User: The target is a type II toxin-antitoxin system RelE/ParE family toxin from Thomasclavelia ramosa: MDLNYKIEYTDSAINDLNHIVSYLSDYGNPMIITNFKNEIKRSLDNIKFFPKSHTIVFNQHGYDYYKLIIKNYIFIYHIDENNCKIIIFRIFHELEDYQNKLGY

The starting nanobody, numbered sequentially along its chain, is: QVQLQESGGGLVQAGGSLRLSCTTSGLNLILYDMSWFRQAPGEEREFVGAINWNGGSTDYADSVKGRFTISRDNAKNTFYLQMNSLKTEDTAVYYCAASIVGPAYDESEARYWGQGTQVTVSS

Modelled complex:
Amino acid sequence: MDLNYKIEYTDSAINDLNHIVSYLSDYGNPMIITNFKNEIKRSLDNIKFFPKSHTIVFNQHGYDYYKLIIKNYIFIYHIDENNCKIIIFRIFHELEDYQNKLGY
Amino acid sequence: QVQLQESGGGLVQAGGSLRLSCTTSGLNLILYDMSWFRQAPGEEREFVGAINWNGGSTDYADSVKGRFTISRDNAKNTFYLQMNSLKTEDTAVYYCAASIVGPAYDESEARYWGQGTQVTVSS
């Protein structure tokens, strides 16, 4: 495969993930976390093949930002096509007002 | 701040054994899978082996399978590489690495790296 997108996370997205996993570990058994990580892996593998198949939620600085729903969480990402990277920008809980938190 | 620090490297005769340690700080260990890589002079870093976040799954490069064993002790924030039946071709700087949502099989998949520890296997 000549094109193989690599997944990268912003520091903010890592912080979002740390909070989510800490929350899940306080209230759930380990299977909840394992299942969450497996679903993330499966969904990210899918967007490497179909990176533009999800809803665009805003455009900024020449990038379209897409919404990917995984379980109860919204992953906001954009595509750096020149470097073959998918950049996970932020991760929100589905009940959060992510549009307001992003300022649009 | 995330820090990974390898230790336990040194000089060992072929056929001997060494145990490497990787001590971590600032990591949420539930989020991260851990890998060992090595780099000989003039070569790229190559995968050695990996262990998932709860220790339930390990994977190894064919060149070390049966000789190397990875384990983790999350209570001590420490990961281990037990190296047995060492060969001169195992000579390299060994690195531990942390990755999000699945083990790193190449260096581009790892988020955090240790500084490395030298292993030298003499004939």

Model: All structures and binding effects here are model predictions, and experiments might show otherwise.

User: The first trial is L31A in CDR1, where leucine packs on target L17 and its backbone hydrogen-bonds to target K37. Would predicted binding be worse or better?

Model: Worse. Alanine keeps that bond and touches target V21, but binder I30 loses its V21 and K37 contacts. The smaller side chain probably supports the loop less well.

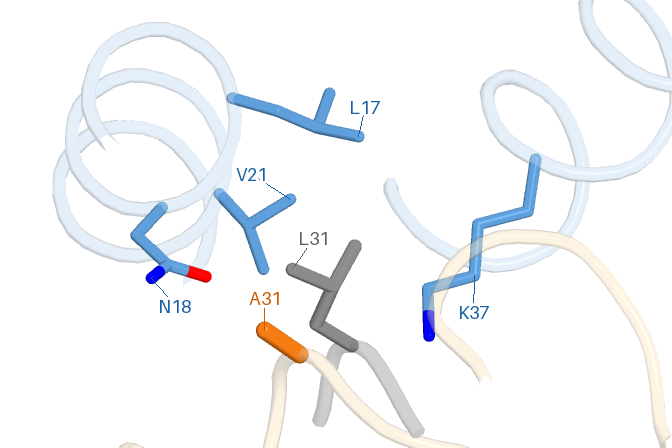
L31A near target L17, V21 and K37, with the old side chain gray, the new one orange and target residues blue. Here and below, any dashes link polar atoms that lie close in one sampled model; some don't hold up in repeat predictions, and the text doesn't count them.

User: Binder W53 in CDR2 rests on target P30, I33 and K37. In CDR3, I100 touches target Y9 and I14, while R111 bonds to Y9's backbone, pairs with D11 and touches I14. What is the predicted impact of W53Y+I100K+R111T?

Model: Binding strength falls sharply, with no reliable pose. Lost hydrophobic packing and a lost salt bridge could both contribute.

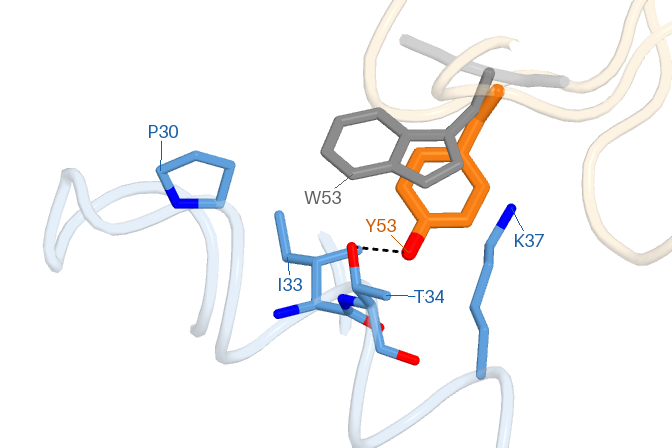
W53Y near target P30, I33, T34 and K37.

User: Binder I30 contacts target V21, I33 and K37; N52 and Y105 make no lasting contact. How does I30R+N52S+Y105R affect modelled recognition?

Model: It looks essentially the same. R30 lies against target S25 instead, and the other two stay uninvolved. The starting design remains the reference.

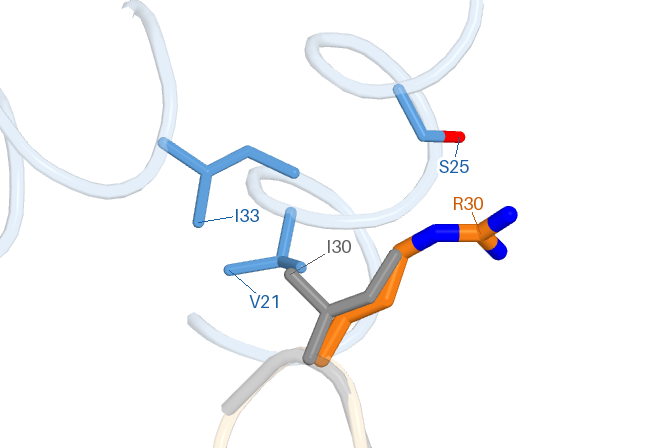
I30R near target V21, S25 and I33.

User: Binder N28 grazes target N18, V21 and S22. Is N28F a predicted gain, loss or neutral?

Model: A loss, with no dependable pose. A bulky ring may fit poorly against this partly polar stretch of helix.

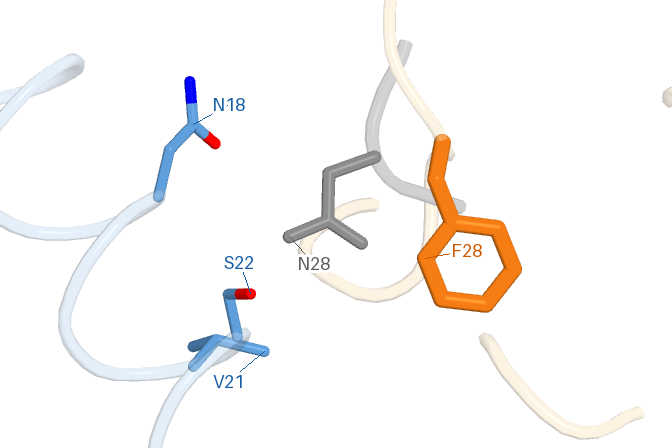
N28F near target N18, V21 and S22.

User: Would you expect N28Q+S108E+R111S to loosen the hold? It alters N28 and R111 again, plus binder S108, which brushes target K6.

Model: Yes, the predicted hold loosens greatly and the pose is uncertain. Serine cannot replace arginine's salt bridge to target D11, though any of the changes could matter.

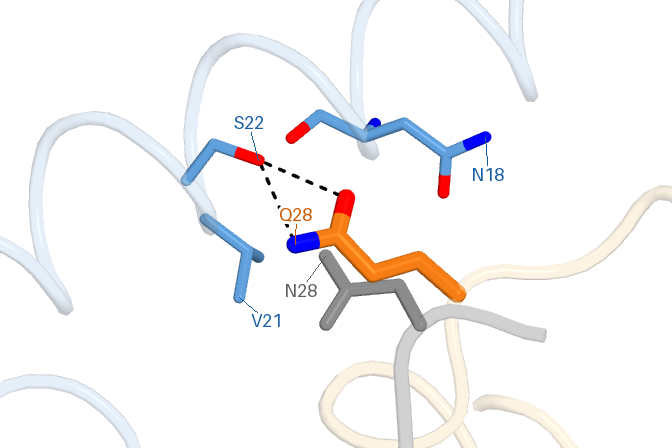
N28Q near target N18, V21 and S22.

User: Back at the leucine beside target L17, is predicted binding worse after L31W?

Model: Yes, it is worse, although tryptophan reaches target L17, V21, F36, K37 and I40. The contacts don't explain this, but with alanine also losing, a medium size seems preferred.

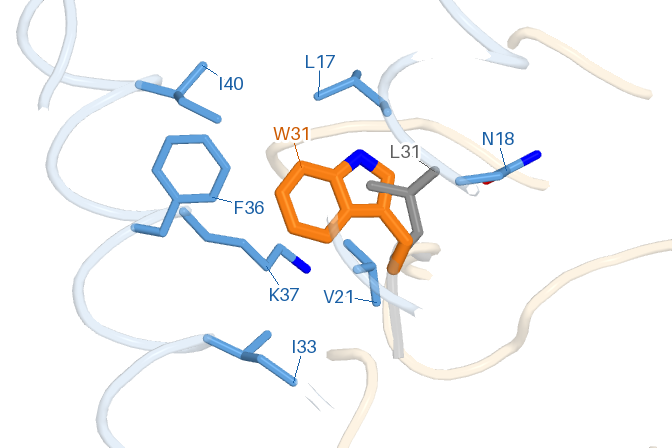
W31 of the L31W variant among target L17, V21, F36, K37 and I40.

User: Would N28R+L31R, at those same positions facing target N18 and L17, make modelled binding worse or better?

Model: Much worse, and no convincing pose emerges. Positive charges may be unwelcome near hydrophobic L17 and positive K37 on the target.

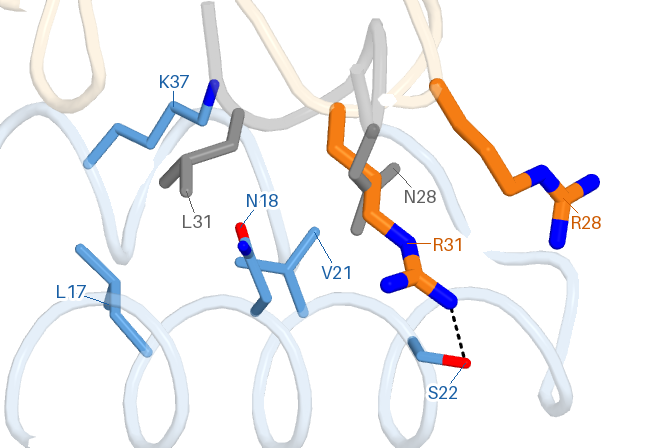
N28R+L31R near target L17, N18, V21 and K37.

User: Binder D106 in CDR3 forms a salt bridge with target K6. What does D106E do to predicted strength?

Model: It is about unaffected. Glutamate makes no stable contact, so the bridge seems dispensable in this design. The change is not kept.

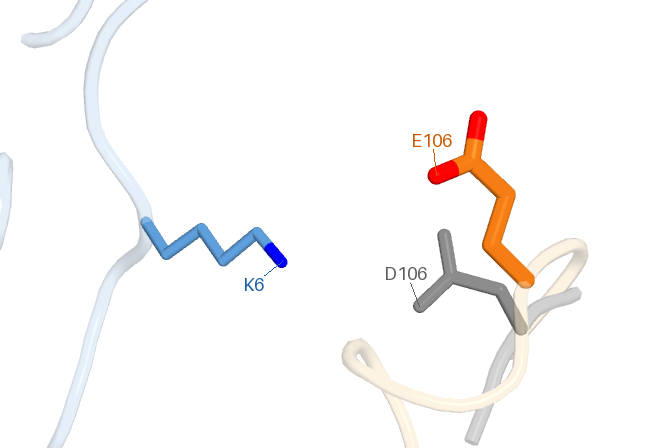
D106E near target K6.

User: How does I100V, at the residue packed against target Y9 and I14, affect predicted recognition?

Model: It improves, and this becomes the reference. Valine keeps the same partners, so the contacts offer no explanation; a shorter hydrophobic side chain may simply sit more comfortably.

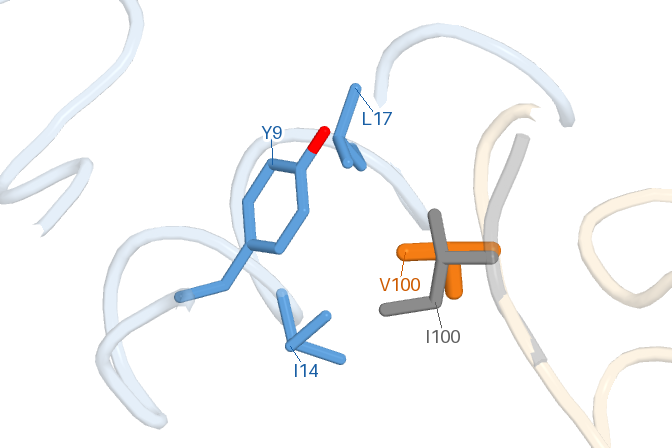
I100V near target Y9, I14 and L17.

User: Binder D33 in CDR1 pairs with target K37, and V100 touches target Y9 and I14. Is D33R+V100I a computed gain, loss or neutral?

Model: A large loss, with no trustworthy pose. This is just the starting design plus D33R, which implicates the arginine, probably because repulsion from K37 replaces attraction.

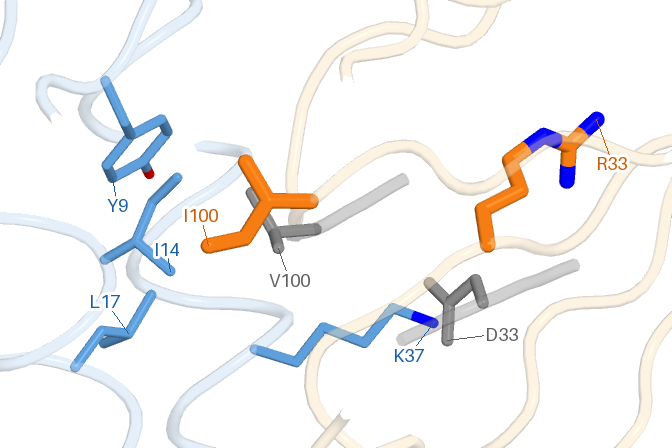
D33R+V100I near target Y9, I14 and K37.

User: Binder Y32 skims target I14 and K37, while N52 and G56 in CDR2 have no regular partner. Would you expect Y32P+N52S+G56S to loosen the hold?

Model: No, it is predicted to tighten, giving a new reference. P32 only grazes K37, but CDR1 rearranges: N28 hydrogen-bonds to target N15, L29 packs on I14, and I30's backbone bonds to N18. Binder I30 leaves target I33 and K37, and L31 leaves L17. Proline may reshape the loop, though no change is isolated.

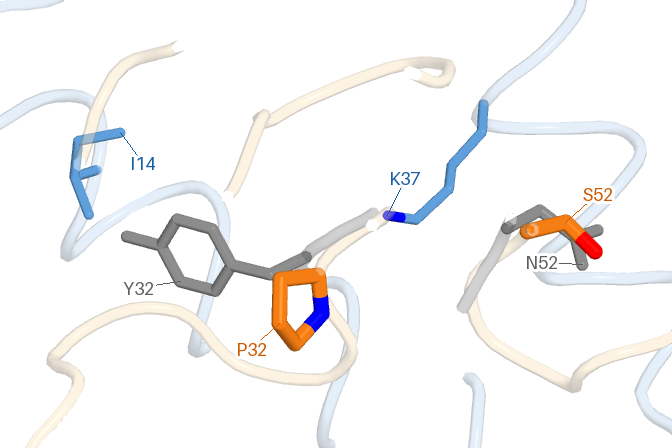
Y32P and N52S, with target I14 and K37.

User: Binder L29 now rests on target I14. Is modelled binding worse after L29I?

Model: No, about the same, and the reference stands. Isoleucine only brushes target I14 and N18. Binder N28 loses hydrogen bonds to target N15 and N18, and binder E109 nears the like-charged target D45, both with little apparent cost.

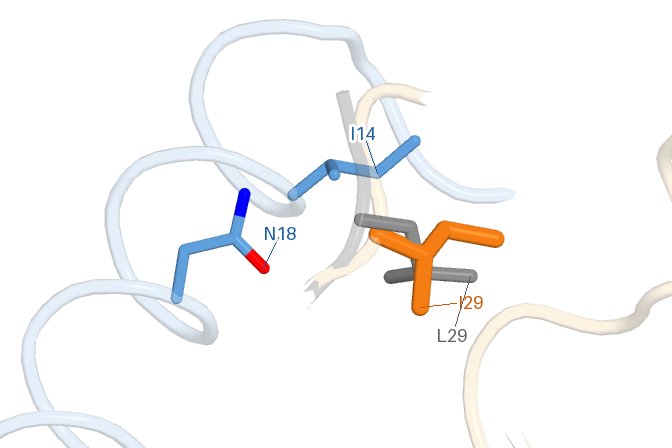
L29I near target I14 and N18.

User: In the current reference, neither S99 nor D106 in CDR3 holds a steady contact. Would S99G+D106E make predicted binding worse or better?

Model: Better, and it becomes the reference. E106 forms a salt bridge with target K6, binder S108 hydrogen-bonds to K6, and binder V101 gains target Y9, while L29 eases off I14. D106E alone was neutral earlier, so G99 or the intervening changes may help position it.

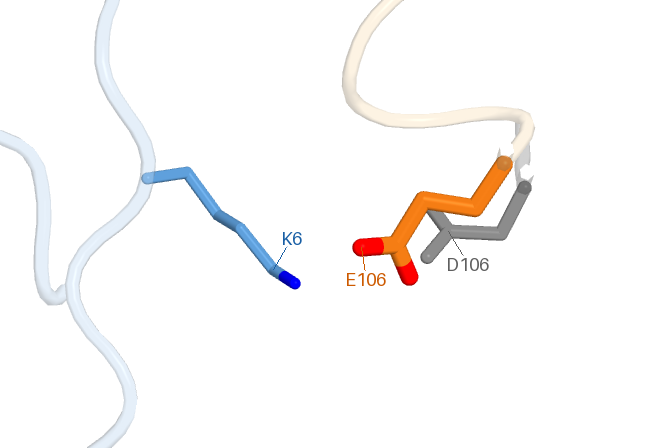
D106E beside target K6.

User: Binder L29 lightly touches target I14 and N18, N54 grazes target P30, and E106 pairs with K6. What is the predicted impact of L29F+N54Y+E106Y?

Model: Binding strength drops steeply. F29 packs on target N18 and Y54 on P30 and T34, but the K6 bridge goes, as do hydrogen bonds from binder N28 and I30. The added packing apparently cannot compensate.

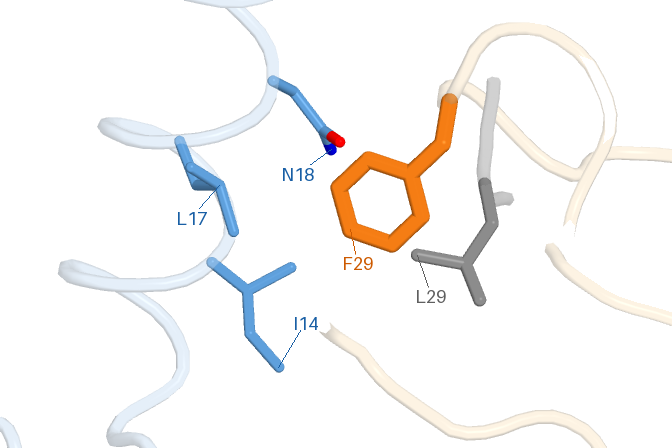
L29F near target I14, L17 and N18, with the old binder laid onto the new pose.

User: How does L29D+E106A+S108T affect modelled recognition? It alters L29 and E106 again, plus S108, which bonds to and packs on target K6.

Model: Recognition suffers badly. D29 touches target N18 and T108 still touches K6, but the salt bridge and hydrogen bond to K6 vanish. Binder N28 also loses hydrogen bonds, and I30 leaves target V21. Weakening both loops together is a plausible cause.

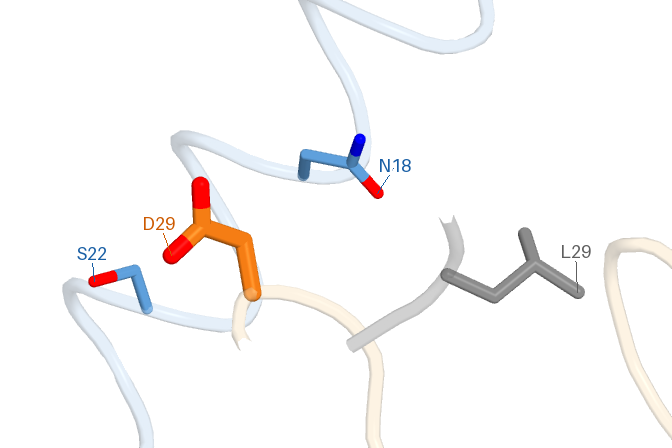
L29D near target N18 and S22, with the old binder laid onto the new pose.

User: Binder N28 hydrogen-bonds to target N15 and N18, I30 contacts N18 and V21, and G102 in CDR3 skims K37. Is N28Y+I30T+G102R a predicted gain, loss or neutral?

Model: A large loss, without a reliable pose. Tyrosine may disrupt the asparagine's bonds, and arginine may repel target K37, but their effects can't be separated.

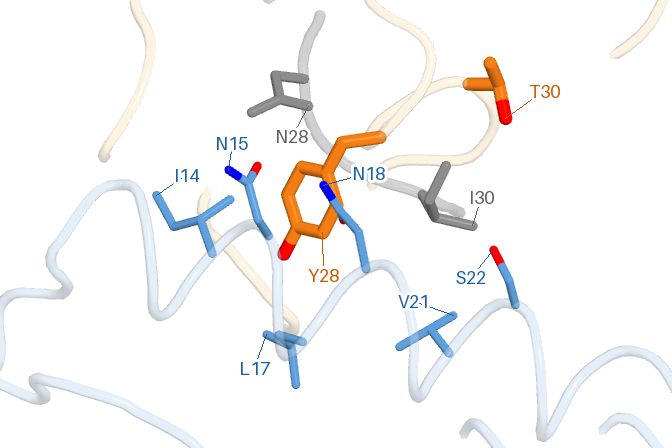
N28Y+I30T near target N15, N18 and V21, with the variant laid onto the earlier design's pose.

User: Binder S108 contacts target K6, R111 engages Y9, D11 and I14, and Y112 brushes I14. Would you expect S108T+R111I+Y112R to loosen the hold?

Model: Yes, considerably, in the prediction. T108 only grazes K6, and I111 packs on Y9 without the backbone bond. R112 takes over the D11 bridge, but binder V100 leaves target I14 and V101 leaves Y9. A nearby charge seemingly cannot restore the original arrangement.

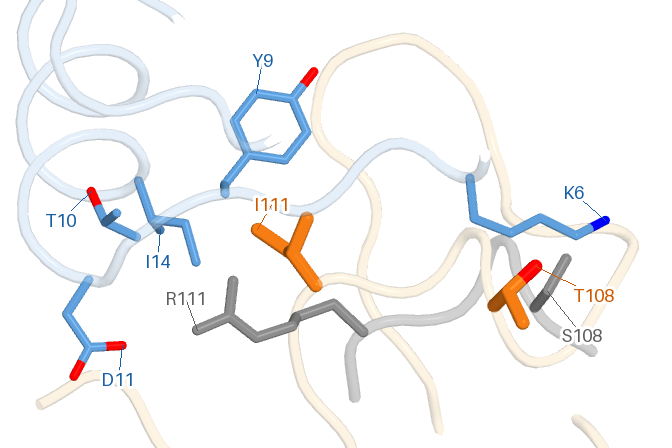
S108T+R111I near target K6, Y9, D11 and I14.

User: Which design is best overall?

Model: The one carrying Y32P+N52S+G56S+S99G+I100V+D106E, predicted to bind far better than the start, with a confident interface: QVQLQESGGGLVQAGGSLRLSCTTSGLNLILPDMSWFRQAPGEEREFVGAISWNGSSTDYADSVKGRFTISRDNAKNTFYLQMNSLKTEDTAVYYCAAGVVGPAYEESEARYWGQGTQVTVSS

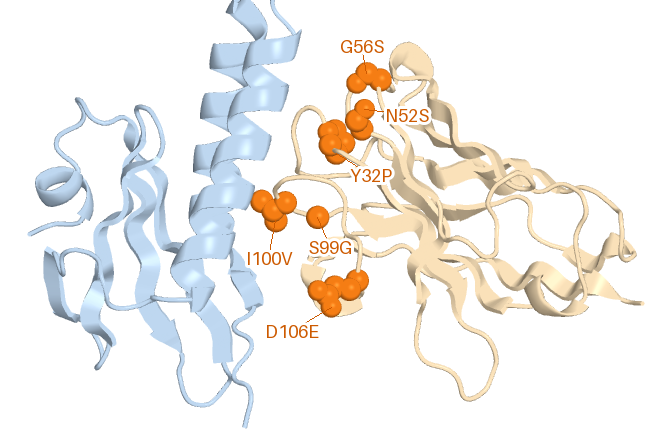
The final complex, with the target pale blue, the binder pale orange and side chains differing from the start as orange spheres.

User: What does this target want from a binder?

Model: The predictions favor hydrophobic packing flanked by complementary charges. Binder V100 covers target Y9 and I14, and V101 covers Y9, K37, I40 and K41. Medium-sized I30 and L31 meet target V21, while W53 lies on target P30, I33 and K37 and hydrogen-bonds to T34.

Acidic binder D33, E106 and E109 pair with target K37, K6 and K41 respectively, and S108 also bonds to K6. Binder R111 engages target D11 and Y9's backbone, and N28 bonds to target N15 and N18. Every variant replacing N28 or R111 fares worse, though mostly alongside other changes.

The predictions argue against positive charge facing target K37, a bulky ring at binder position 28, and a much smaller or larger residue at 31, even one that adds contacts.